# Side-chain replacements in a minibinder against an Acidithiobacillus DUF302 protein

A tyrosine, set in a loop between a histidine and a serine, is the most distinctive residue of this site on a DUF302 domain-containing protein from Acidithiobacillus. The binder is an 88-residue helical miniprotein. All structures and binding effects described here come from computation, not experiment.

Target sequence: MRRYLYTIGLAALWISPMASANPQSLTRIPSHYSVSITVNRLKQAIVSKGATIFADINFAHGAKLVGMPLRPTQLLIFGNPRLGTQLLESRQTAGLYLPPMKILVWRDAHGQVWVGYRNLQKMVQESGIVGHVRLIRKMQHLLAVFSQQAVGQP

Starting binder sequence: SDEEKLIEFFKKNGSPEKGEILRKAFRGEVDKKELEILAMQFAKIALKHPGANRAMRQINALVDDGEKIDKEELQRIIRELERVLEAS

The predicted pose of the binder on its target:
């Protein structure tokens, strides 16, 4: 008495190549606003806390000037010398990393607008800065506060 | 009459100024600042009506993507929001 069993073909265990871990830790917060409106709300939040906008880099505008397509992508570079000078006095080359603080705002391929910033602990490790734990934690907290204000209710 | 209902909704839930901006949009007469005001209202509506998320993303793209406002695209986006609100 023979039952027909389907021969389970050799199920090659296809280990999909794992996507490479992002070498940069990125925190992302969704926004219900356009990129330009989100950036303006970020500027207001930053200035209201006594920080200075050092640069506003509109990458999509730059792409347009050279005839290349880029969805809205805009970088704010900002800070407070009372906070940043402490890090730079400790290690001047930190200026390639932190300070200043940076927040990126962009629209993805699905039309979702994001506010993003790096993990400052990892950035500081790359810079060779040692110590300043409370200061770095405060700066990390400020990034979250500004970003949450920018994406909050109208 | 559908346009009138949407305008009245904006007047009740926003301000008379926002209702007038919407009326201008149906006439193809909004400027960039007025378009930004509409986009913020769409965001507020989408918080209460998830079906409005697509219209919100579309008007946000219109805010950011051009120097001139494509009035036909804006009117299409407004009609989509109207459909979503009527179905809710």
């Amino acid at each position: 008495m023979r039952r027909y069993l389907y021969t389970i073909g050799l199920a090659a265990l296809w280990i999909s190549p794992m996507a490479s871990a992002n070498p940069q830790s990125l925190t992302r917060i969704p926004s219900h606003y356009s990129v330009s409106i989100t950036v303006n709300r970020l500027k207001q939040a930053i200035v209201s806390k006594g920080a200075t906008i050092f640069a506003d880099i509109n990458f999509a505008h730059g792409a347009k000037l050279v005839g290349m397509p880029l969805r809205p992508t805009q970088l704010l570079i900002f800070g407070n010398p009372r906070l940043g000078t402490q890090l730079l006095e400790s290690r001047q080359t930190a200026g390639l990393y932190l300070p200043p603080m940076k927040i990126l705002v962009w629209r993805d391929a699905h039309g979702q607008v994001w506010v993003g910033y790096r993990n400052l602990q990892k950035m500081v490790q790359e810079s060779g800065i040692v110590g300043h734990v409370r200061l770095i934690r405060k700066m990390q907290h400020l990034l979250a506060v500004f970003s949450q204000q920018a994406v909050g209710q109208p | 009459s559908d346009e009138e209902k949407l305008i009245e909704f904006f007047k009740k839930n926003g301000s008379p100024e926002k209702g007038e901006i919407l009326r201008k949009a149906f006439r193809g007469e909004v400027d960039k600042k007025e378009l930004e005001i509409l986009a913020m209202q769409f965001a507020k509506i989408a918080l209460k009506h998830p079906g409005a998320n697509r219209a919100m993303r579309q008007i946000n793209a219109l805010v950011d993507d051009g120097e001139k406002i494509d009035k036909e695209e804006l009117q299409r986006i407004i009609r989509e929001l109207e459909r979503v609100l009527e179905a809710s």

In the starting model, binder helix 3 lies against target H32, Y33 and I37. Helix 4 hydrogen-bonds to target H32, S34, V35, S36 and H110, while binder D65 and E67 form salt bridges with target R107 and K64. Each step makes replacements in the parent sequence, the best binder up to that point.

## Step 1: N60M and D65M

The predicted interface for N60M with D65M is far worse than the parent's. In helix 4, methionine 60 packs against the target but cannot reproduce asparagine's hydrogen bonds to the target H32 and S34 backbone. Methionine 65 gives up the salt bridge to target R107. The binder shifts, and its A43 and L47 lose their contacts.

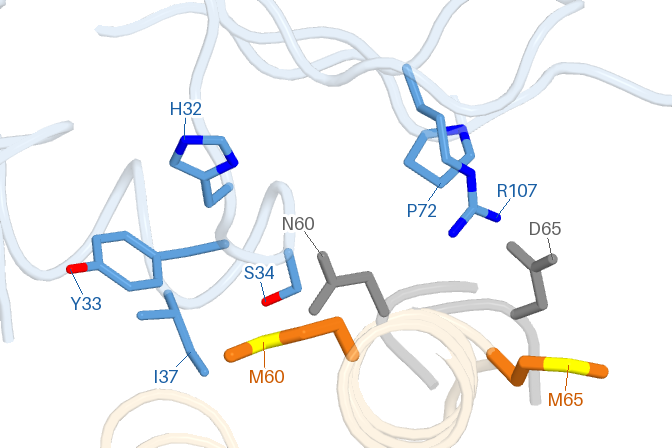
N60M and D65M near target H32, S34 and R107, with old side chains gray, new ones orange and target residues blue. In every panel, a dashed line is a polar contact in that particular model; the text follows the consensus of the predictions, so the two can differ.

## Step 2: D64N and E67D

D64N with E67D likely disfavors complex formation strongly, and no reliable pose emerges. The parent's D64, in helix 4, hydrogen-bonds to target S36 and the backbone of V35 and S36, where a neutral amide may be a poorer acceptor. Shortening loop residue 67 could also strain its salt bridge to target K64.

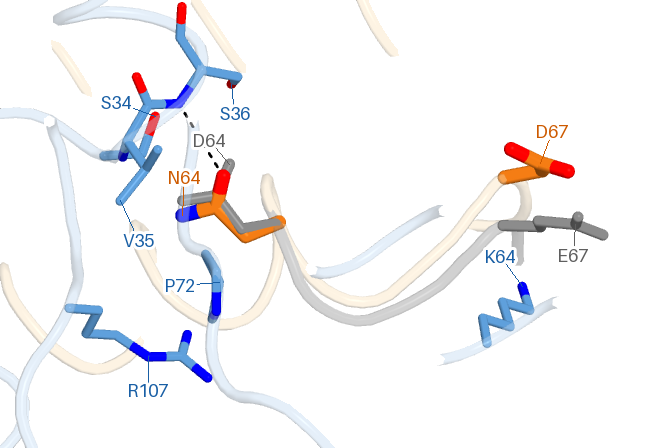
D64N and E67D near target V35, S36 and K64.

## Step 3: N60Q and D65Y

The predicted outcome for N60Q with D65Y, relative to the parent sequence, is a large loss, with the binder's placement uncertain. Glutamine keeps the amide, but its extra methylene may misalign it with the target H32 and S34 backbone. Tyrosine lacks the charge that pairs with target R107.

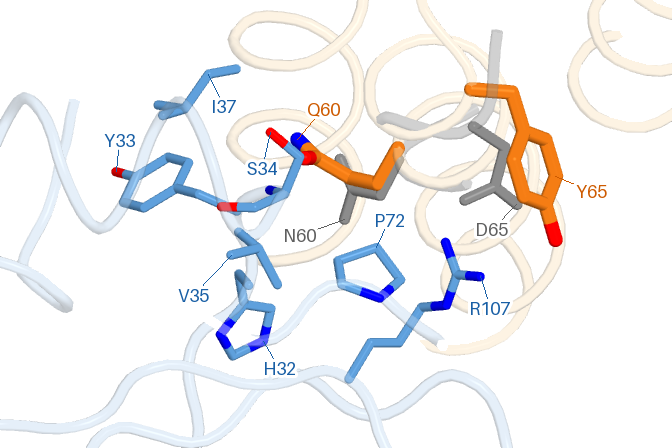
N60Q and D65Y, laid onto the parent's pose, near target H32, S34 and R107.

## Step 4: L47K and D64E

L47K with D64E probably impairs binding severely, and the model settles on no dependable arrangement. Lysine puts a charge where helix 3 rested a leucine against target H32. Glutamate keeps the charge at 64 but may overreach target V35 and S36.

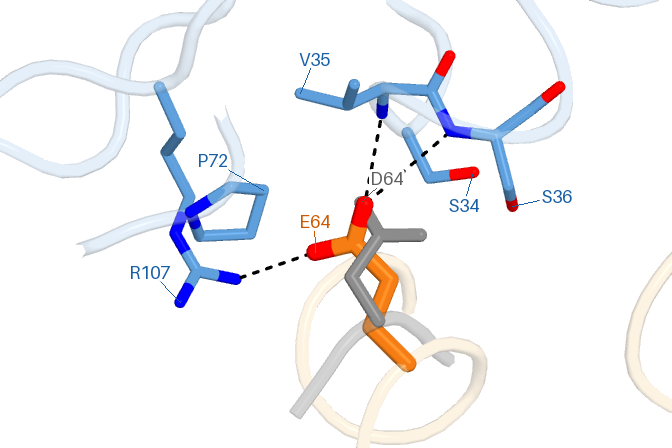
D64E near target S34, V35 and S36.

## Step 5: A61I, D64E and E67A

Prediction places A61I, D64E and E67A together far below the parent sequence, without a trustworthy pose. Isoleucine adds bulk where helix 4 grazed target R107, and alanine cannot pair with target K64. The recurrence of D64E in a large loss casts suspicion on it without isolating it.

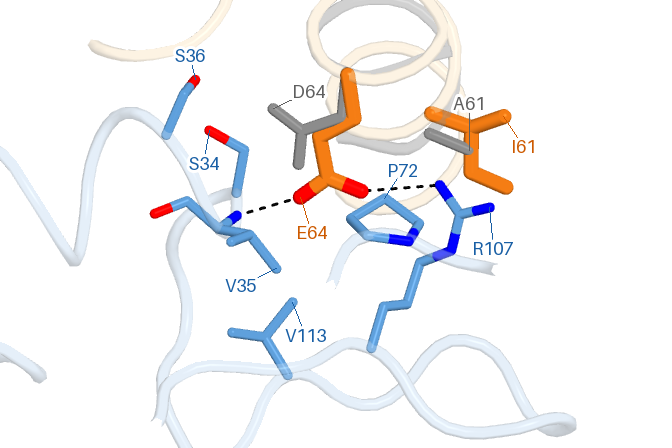
D64E and A61I near target V35, S36 and R107.

## Step 6: E36K, R57M and A61P

Much weaker binding is computed for E36K, R57M and A61P, and the complex is poorly defined. Lysine reverses a helix 3 charge beside target I37, and methionine cannot make arginine's hydrogen bond to the target H110 backbone. Proline, which lacks a backbone NH, may distort helix 4 between the hydrogen-bonding N60 and D64.

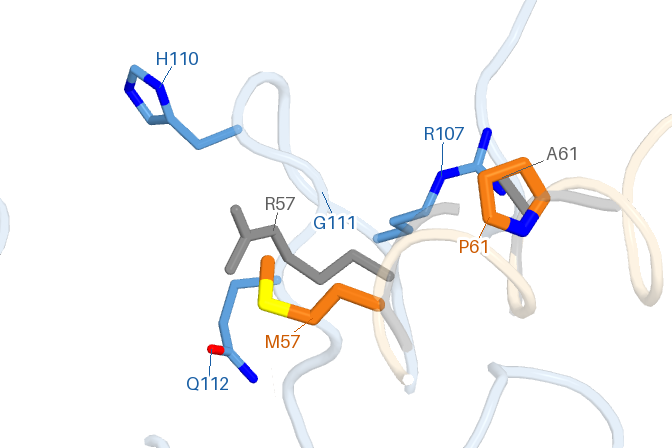
R57M and A61P near target R107, H110 and G111.

## Step 7: M40E and L47M

The predicted interface for M40E with L47M is better than the parent's, and both replacements carry forward. Glutamate 40 packs against target Y33 and I37 as methionine did. Methionine 47 retains leucine's contact with target H32 and adds Y33. Its flexible, unbranched chain may fit the two rings better, although the replacements are not tested separately.

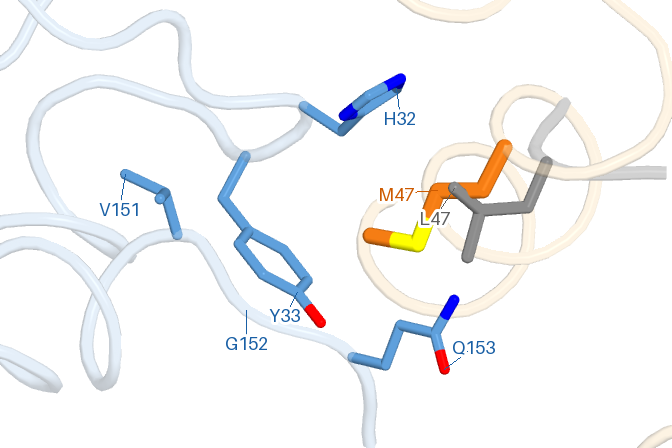
L47M near target H32 and Y33.

## Step 8: A43N, N53Q and R57Q

A43N, N53Q and R57Q together likely disfavor complex formation strongly, leaving no credible pose. Binder A43 in helix 3 sits against target H32 and Y33, where asparagine may be too large or polar. In helix 4, N53 has no persistent target contact, while R57Q removes the arginine that bonds to target H110.

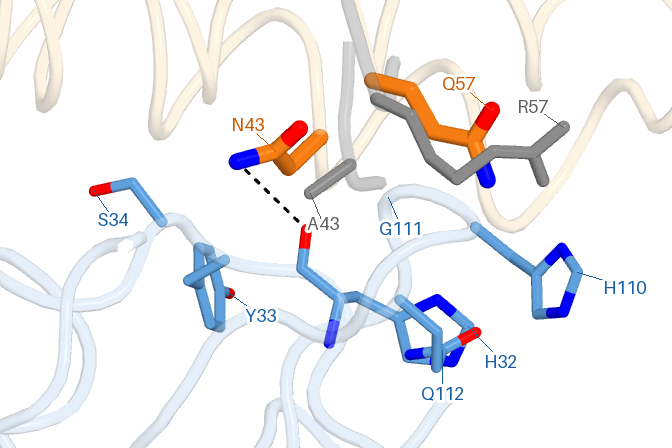
A43N and R57Q near target H32, Y33 and H110.

## Step 9: M47W and E67L

Against the parent sequence, M47W with E67L is a large predicted loss. Tryptophan keeps target H32 and reaches G152 and Q153, but loses Y33, suggesting that its rigid ring fits poorly. Leucine 67 only brushes target K64, like the glutamate in this parent, but offers no complementary charge.

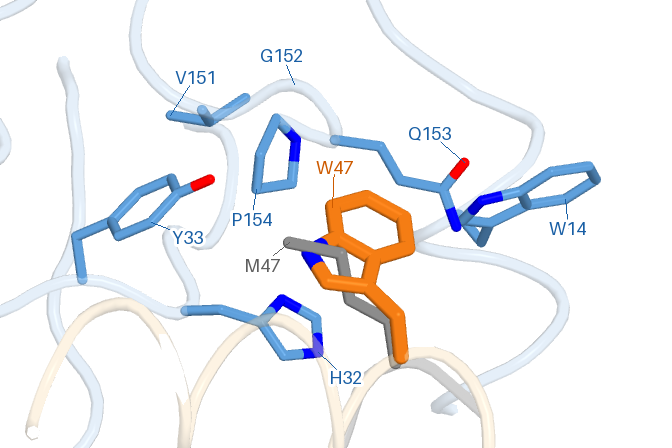
M47W near target H32, Y33, G152 and Q153.

## Step 10: E40H, K44R and A61G

E40H, K44R and A61G together probably impair binding severely. In helix 3, histidine 40 keeps target Y33 but loses I37, and arginine 44 loses lysine's faint contact with Y33. Glycine 61 still grazes target R107, though its flexibility may destabilize helix 4.

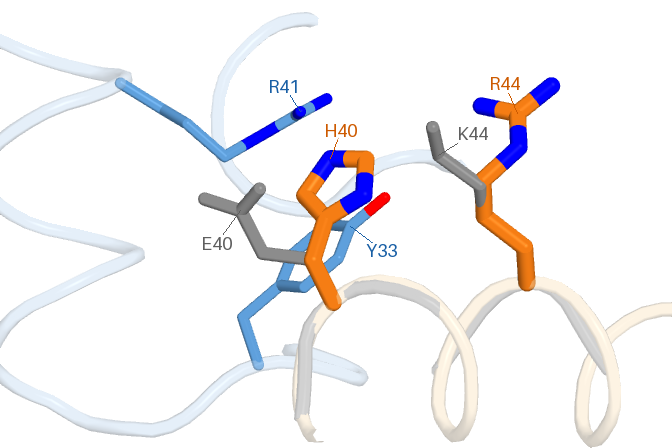
E40H and K44R near target Y33 and R41, with the parent laid onto the new pose.

## Step 11: A39V, A46L and M56K

Modelling ranks A39V, A46L and M56K together far below the parent sequence and finds no convincing pose. The two helix 3 alanines lightly touch target I37 and H32, respectively, so larger groups may crowd the interface or the binder's own fold. Lysine 56 introduces a charge where methionine in helix 4 packed against target H32.

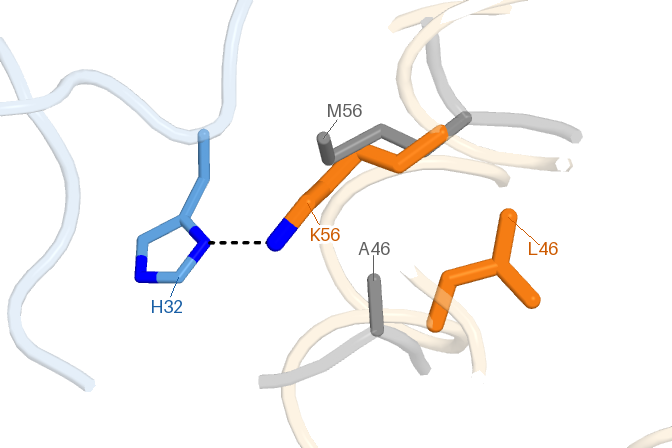
M56K and A46L near target H32.

## Step 12: K44S and V63A

The computed binding of K44S with V63A is much weaker. Serine 44 trades a marginal contact with target Y33 for one with Q153. Alanine 63 in helix 4 no longer reaches target S34, and binder N60 stops packing against Y33. Valine may therefore help seat the helix on this loop.

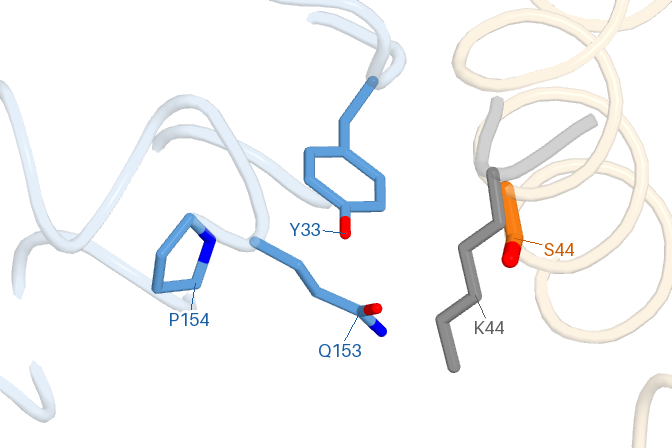
K44S near target Y33 and Q153.

## Step 13: V30I, K44Q and R57Q

The predicted interface for V30I, K44Q and R57Q is better than the parent's, and all three are retained. Loop residue 30 stays clear of the target, while glutamine 44 gains packing against target P154. Glutamine 57 keeps target G111 but loses the H110 hydrogen bond. That bond thus appears dispensable, and R57Q alone is unlikely to explain step 8.

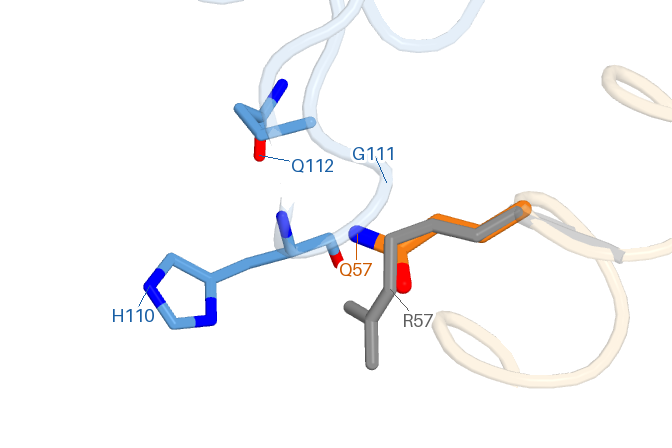
R57Q near target H110 and G111.

## Step 14: M47R and M56L

M47R with M56L likely disfavors complex formation strongly. Arginine 47 keeps target H32 and gains a hydrogen bond to the G152 backbone, but loses Y33. Leucine 56 still packs against target H32. As with tryptophan, a new contact at 47 seems not to compensate for leaving the tyrosine.

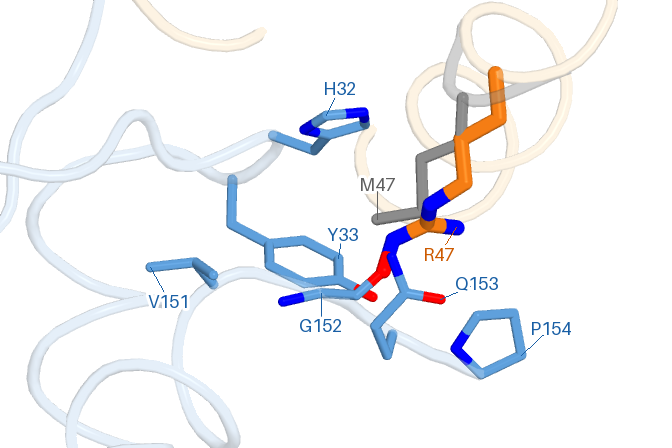
M47R near target H32, Y33 and G152.

## Step 15: N60I and V63Y

The predicted result of N60I with V63Y is a large loss against the parent sequence, with no well-defined pose. Isoleucine cannot make asparagine's hydrogen bonds to target H32 and S34, and tyrosine may be too bulky where valine meets S34.

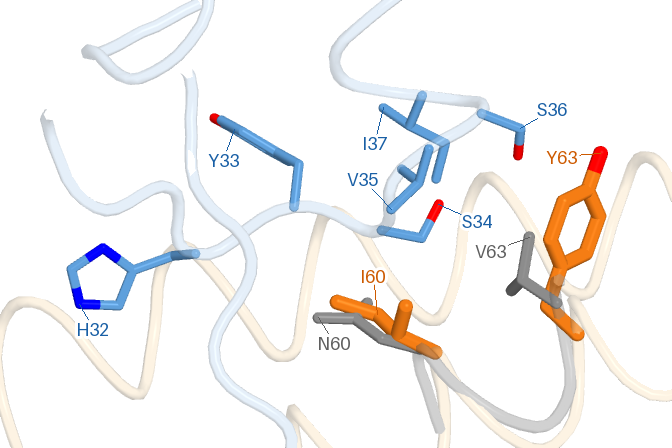
N60I and V63Y, laid onto the parent's pose, near target H32, Y33 and S34.

## Step 16: E17R, D31N and M56A

E17R, D31N and M56A together probably improve binding, and they enter the parent sequence. Positions 17 (helix 2) and 31 (a loop) make no lasting target contact before or after, and alanine 56 gives up packing against target H32. Binder Q44, however, gains a hydrogen bond to target Y33. The smaller side chain may let the binder settle differently, but the contacts do not identify the responsible replacement.

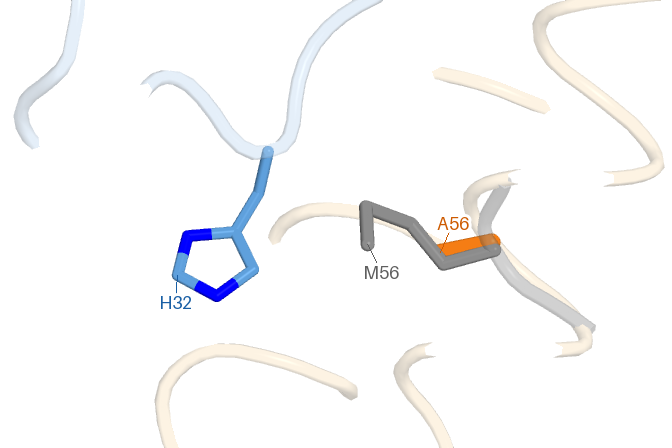
M56A near target H32.

## Step 17: E40M, M47Q and Q57R

Computation puts E40M, M47Q and Q57R together far below the parent sequence. Methionine 40 keeps target Y33 and I37, and arginine 57 restores the bond to target H110. In this parent, M47 contacts target H32, Y33, G152 and Q153, whereas glutamine retains only H32. Binder Q44 also loses its hydrogen bond, so a looser hold on Y33 is a plausible cause.

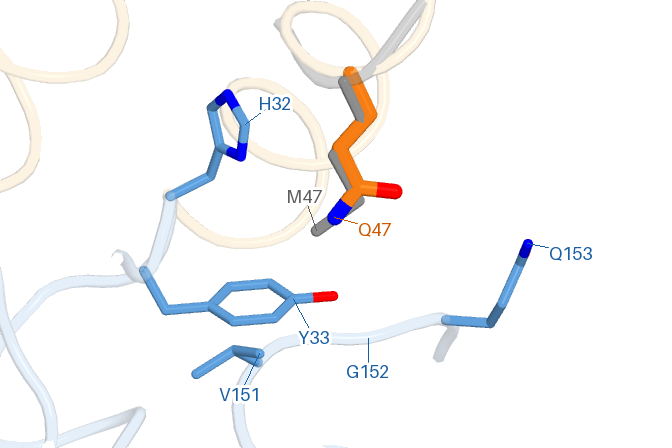
M47Q near target H32, Y33, G152 and Q153.

## Step 18: E40K, Q44E and D65E

Weaker binding is computed for E40K, Q44E and D65E. Lysine 40 preserves packing against target Y33 and I37. Glutamate 65 keeps the salt bridge to target R107 and adds P72, while binder D64 gains contact with S34. Glutamate 44, however, loses both the Y33 hydrogen bond and the P154 packing, which may outweigh those additions.

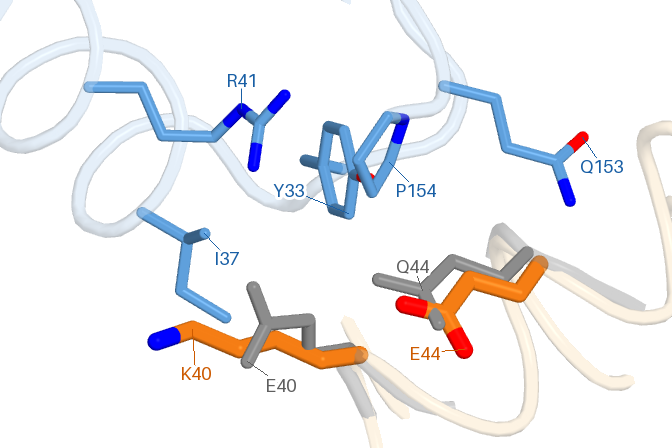
E40K and Q44E near target Y33, I37 and P154.

## The resulting binder

The best design comes from step 16 and carries E17R, V30I, D31N, M40E, K44Q, L47M, M56A and R57Q. It is predicted to bind far better than the starting design, with a confidently modelled interface.

Final binder sequence: SDEEKLIEFFKKNGSPRKGEILRKAFRGEINKKELEILAEQFAQIAMKHPGANRAAQQINALVDDGEKIDKEELQRIIRELERVLEAS

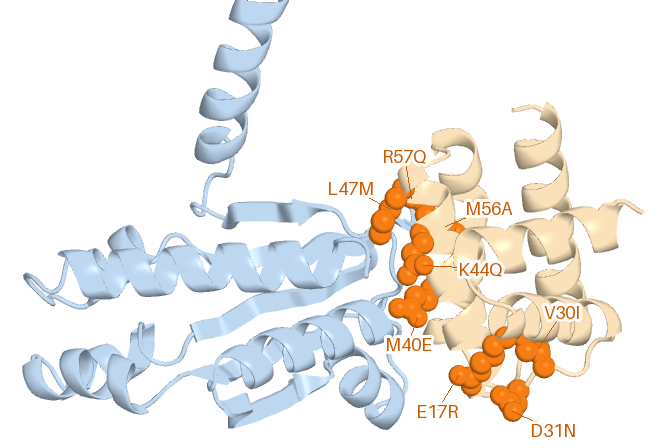
The final complex, with the target pale blue, the binder pale orange and side chains that differ from the start as orange spheres.

## What the target wants

Because every step combines replacements, preferences at single positions are inferences. The predictions favor a helix 3 that surrounds target Y33. This calls for a small alanine at 43, a neutral glutamine at 44 that bonds to the tyrosine and meets P154, and a flexible methionine at 47 spanning H32, Y33, G152 and Q153. Glutamate at 40 covers Y33 and I37.

On helix 4, the predictions favor short polar side chains facing the target backbone: N60 for H32 and S34, and D64 for V35 and S36. Binder V63 supplies compact packing against S34, and acidic residues at 65 and 67 complement target R107 and K64. Alanine at 56 and glutamine at 57 suffice.

The changes to avoid, judging by the lower-ranked variants, are longer or nonpolar residues at 60, altered length or charge at 64, and bulky, charged or polar residues at 47. Enlarging the alanines at 39, 43 and 46, resizing V63 or putting proline or glycine at 61 also accompanies large predicted losses.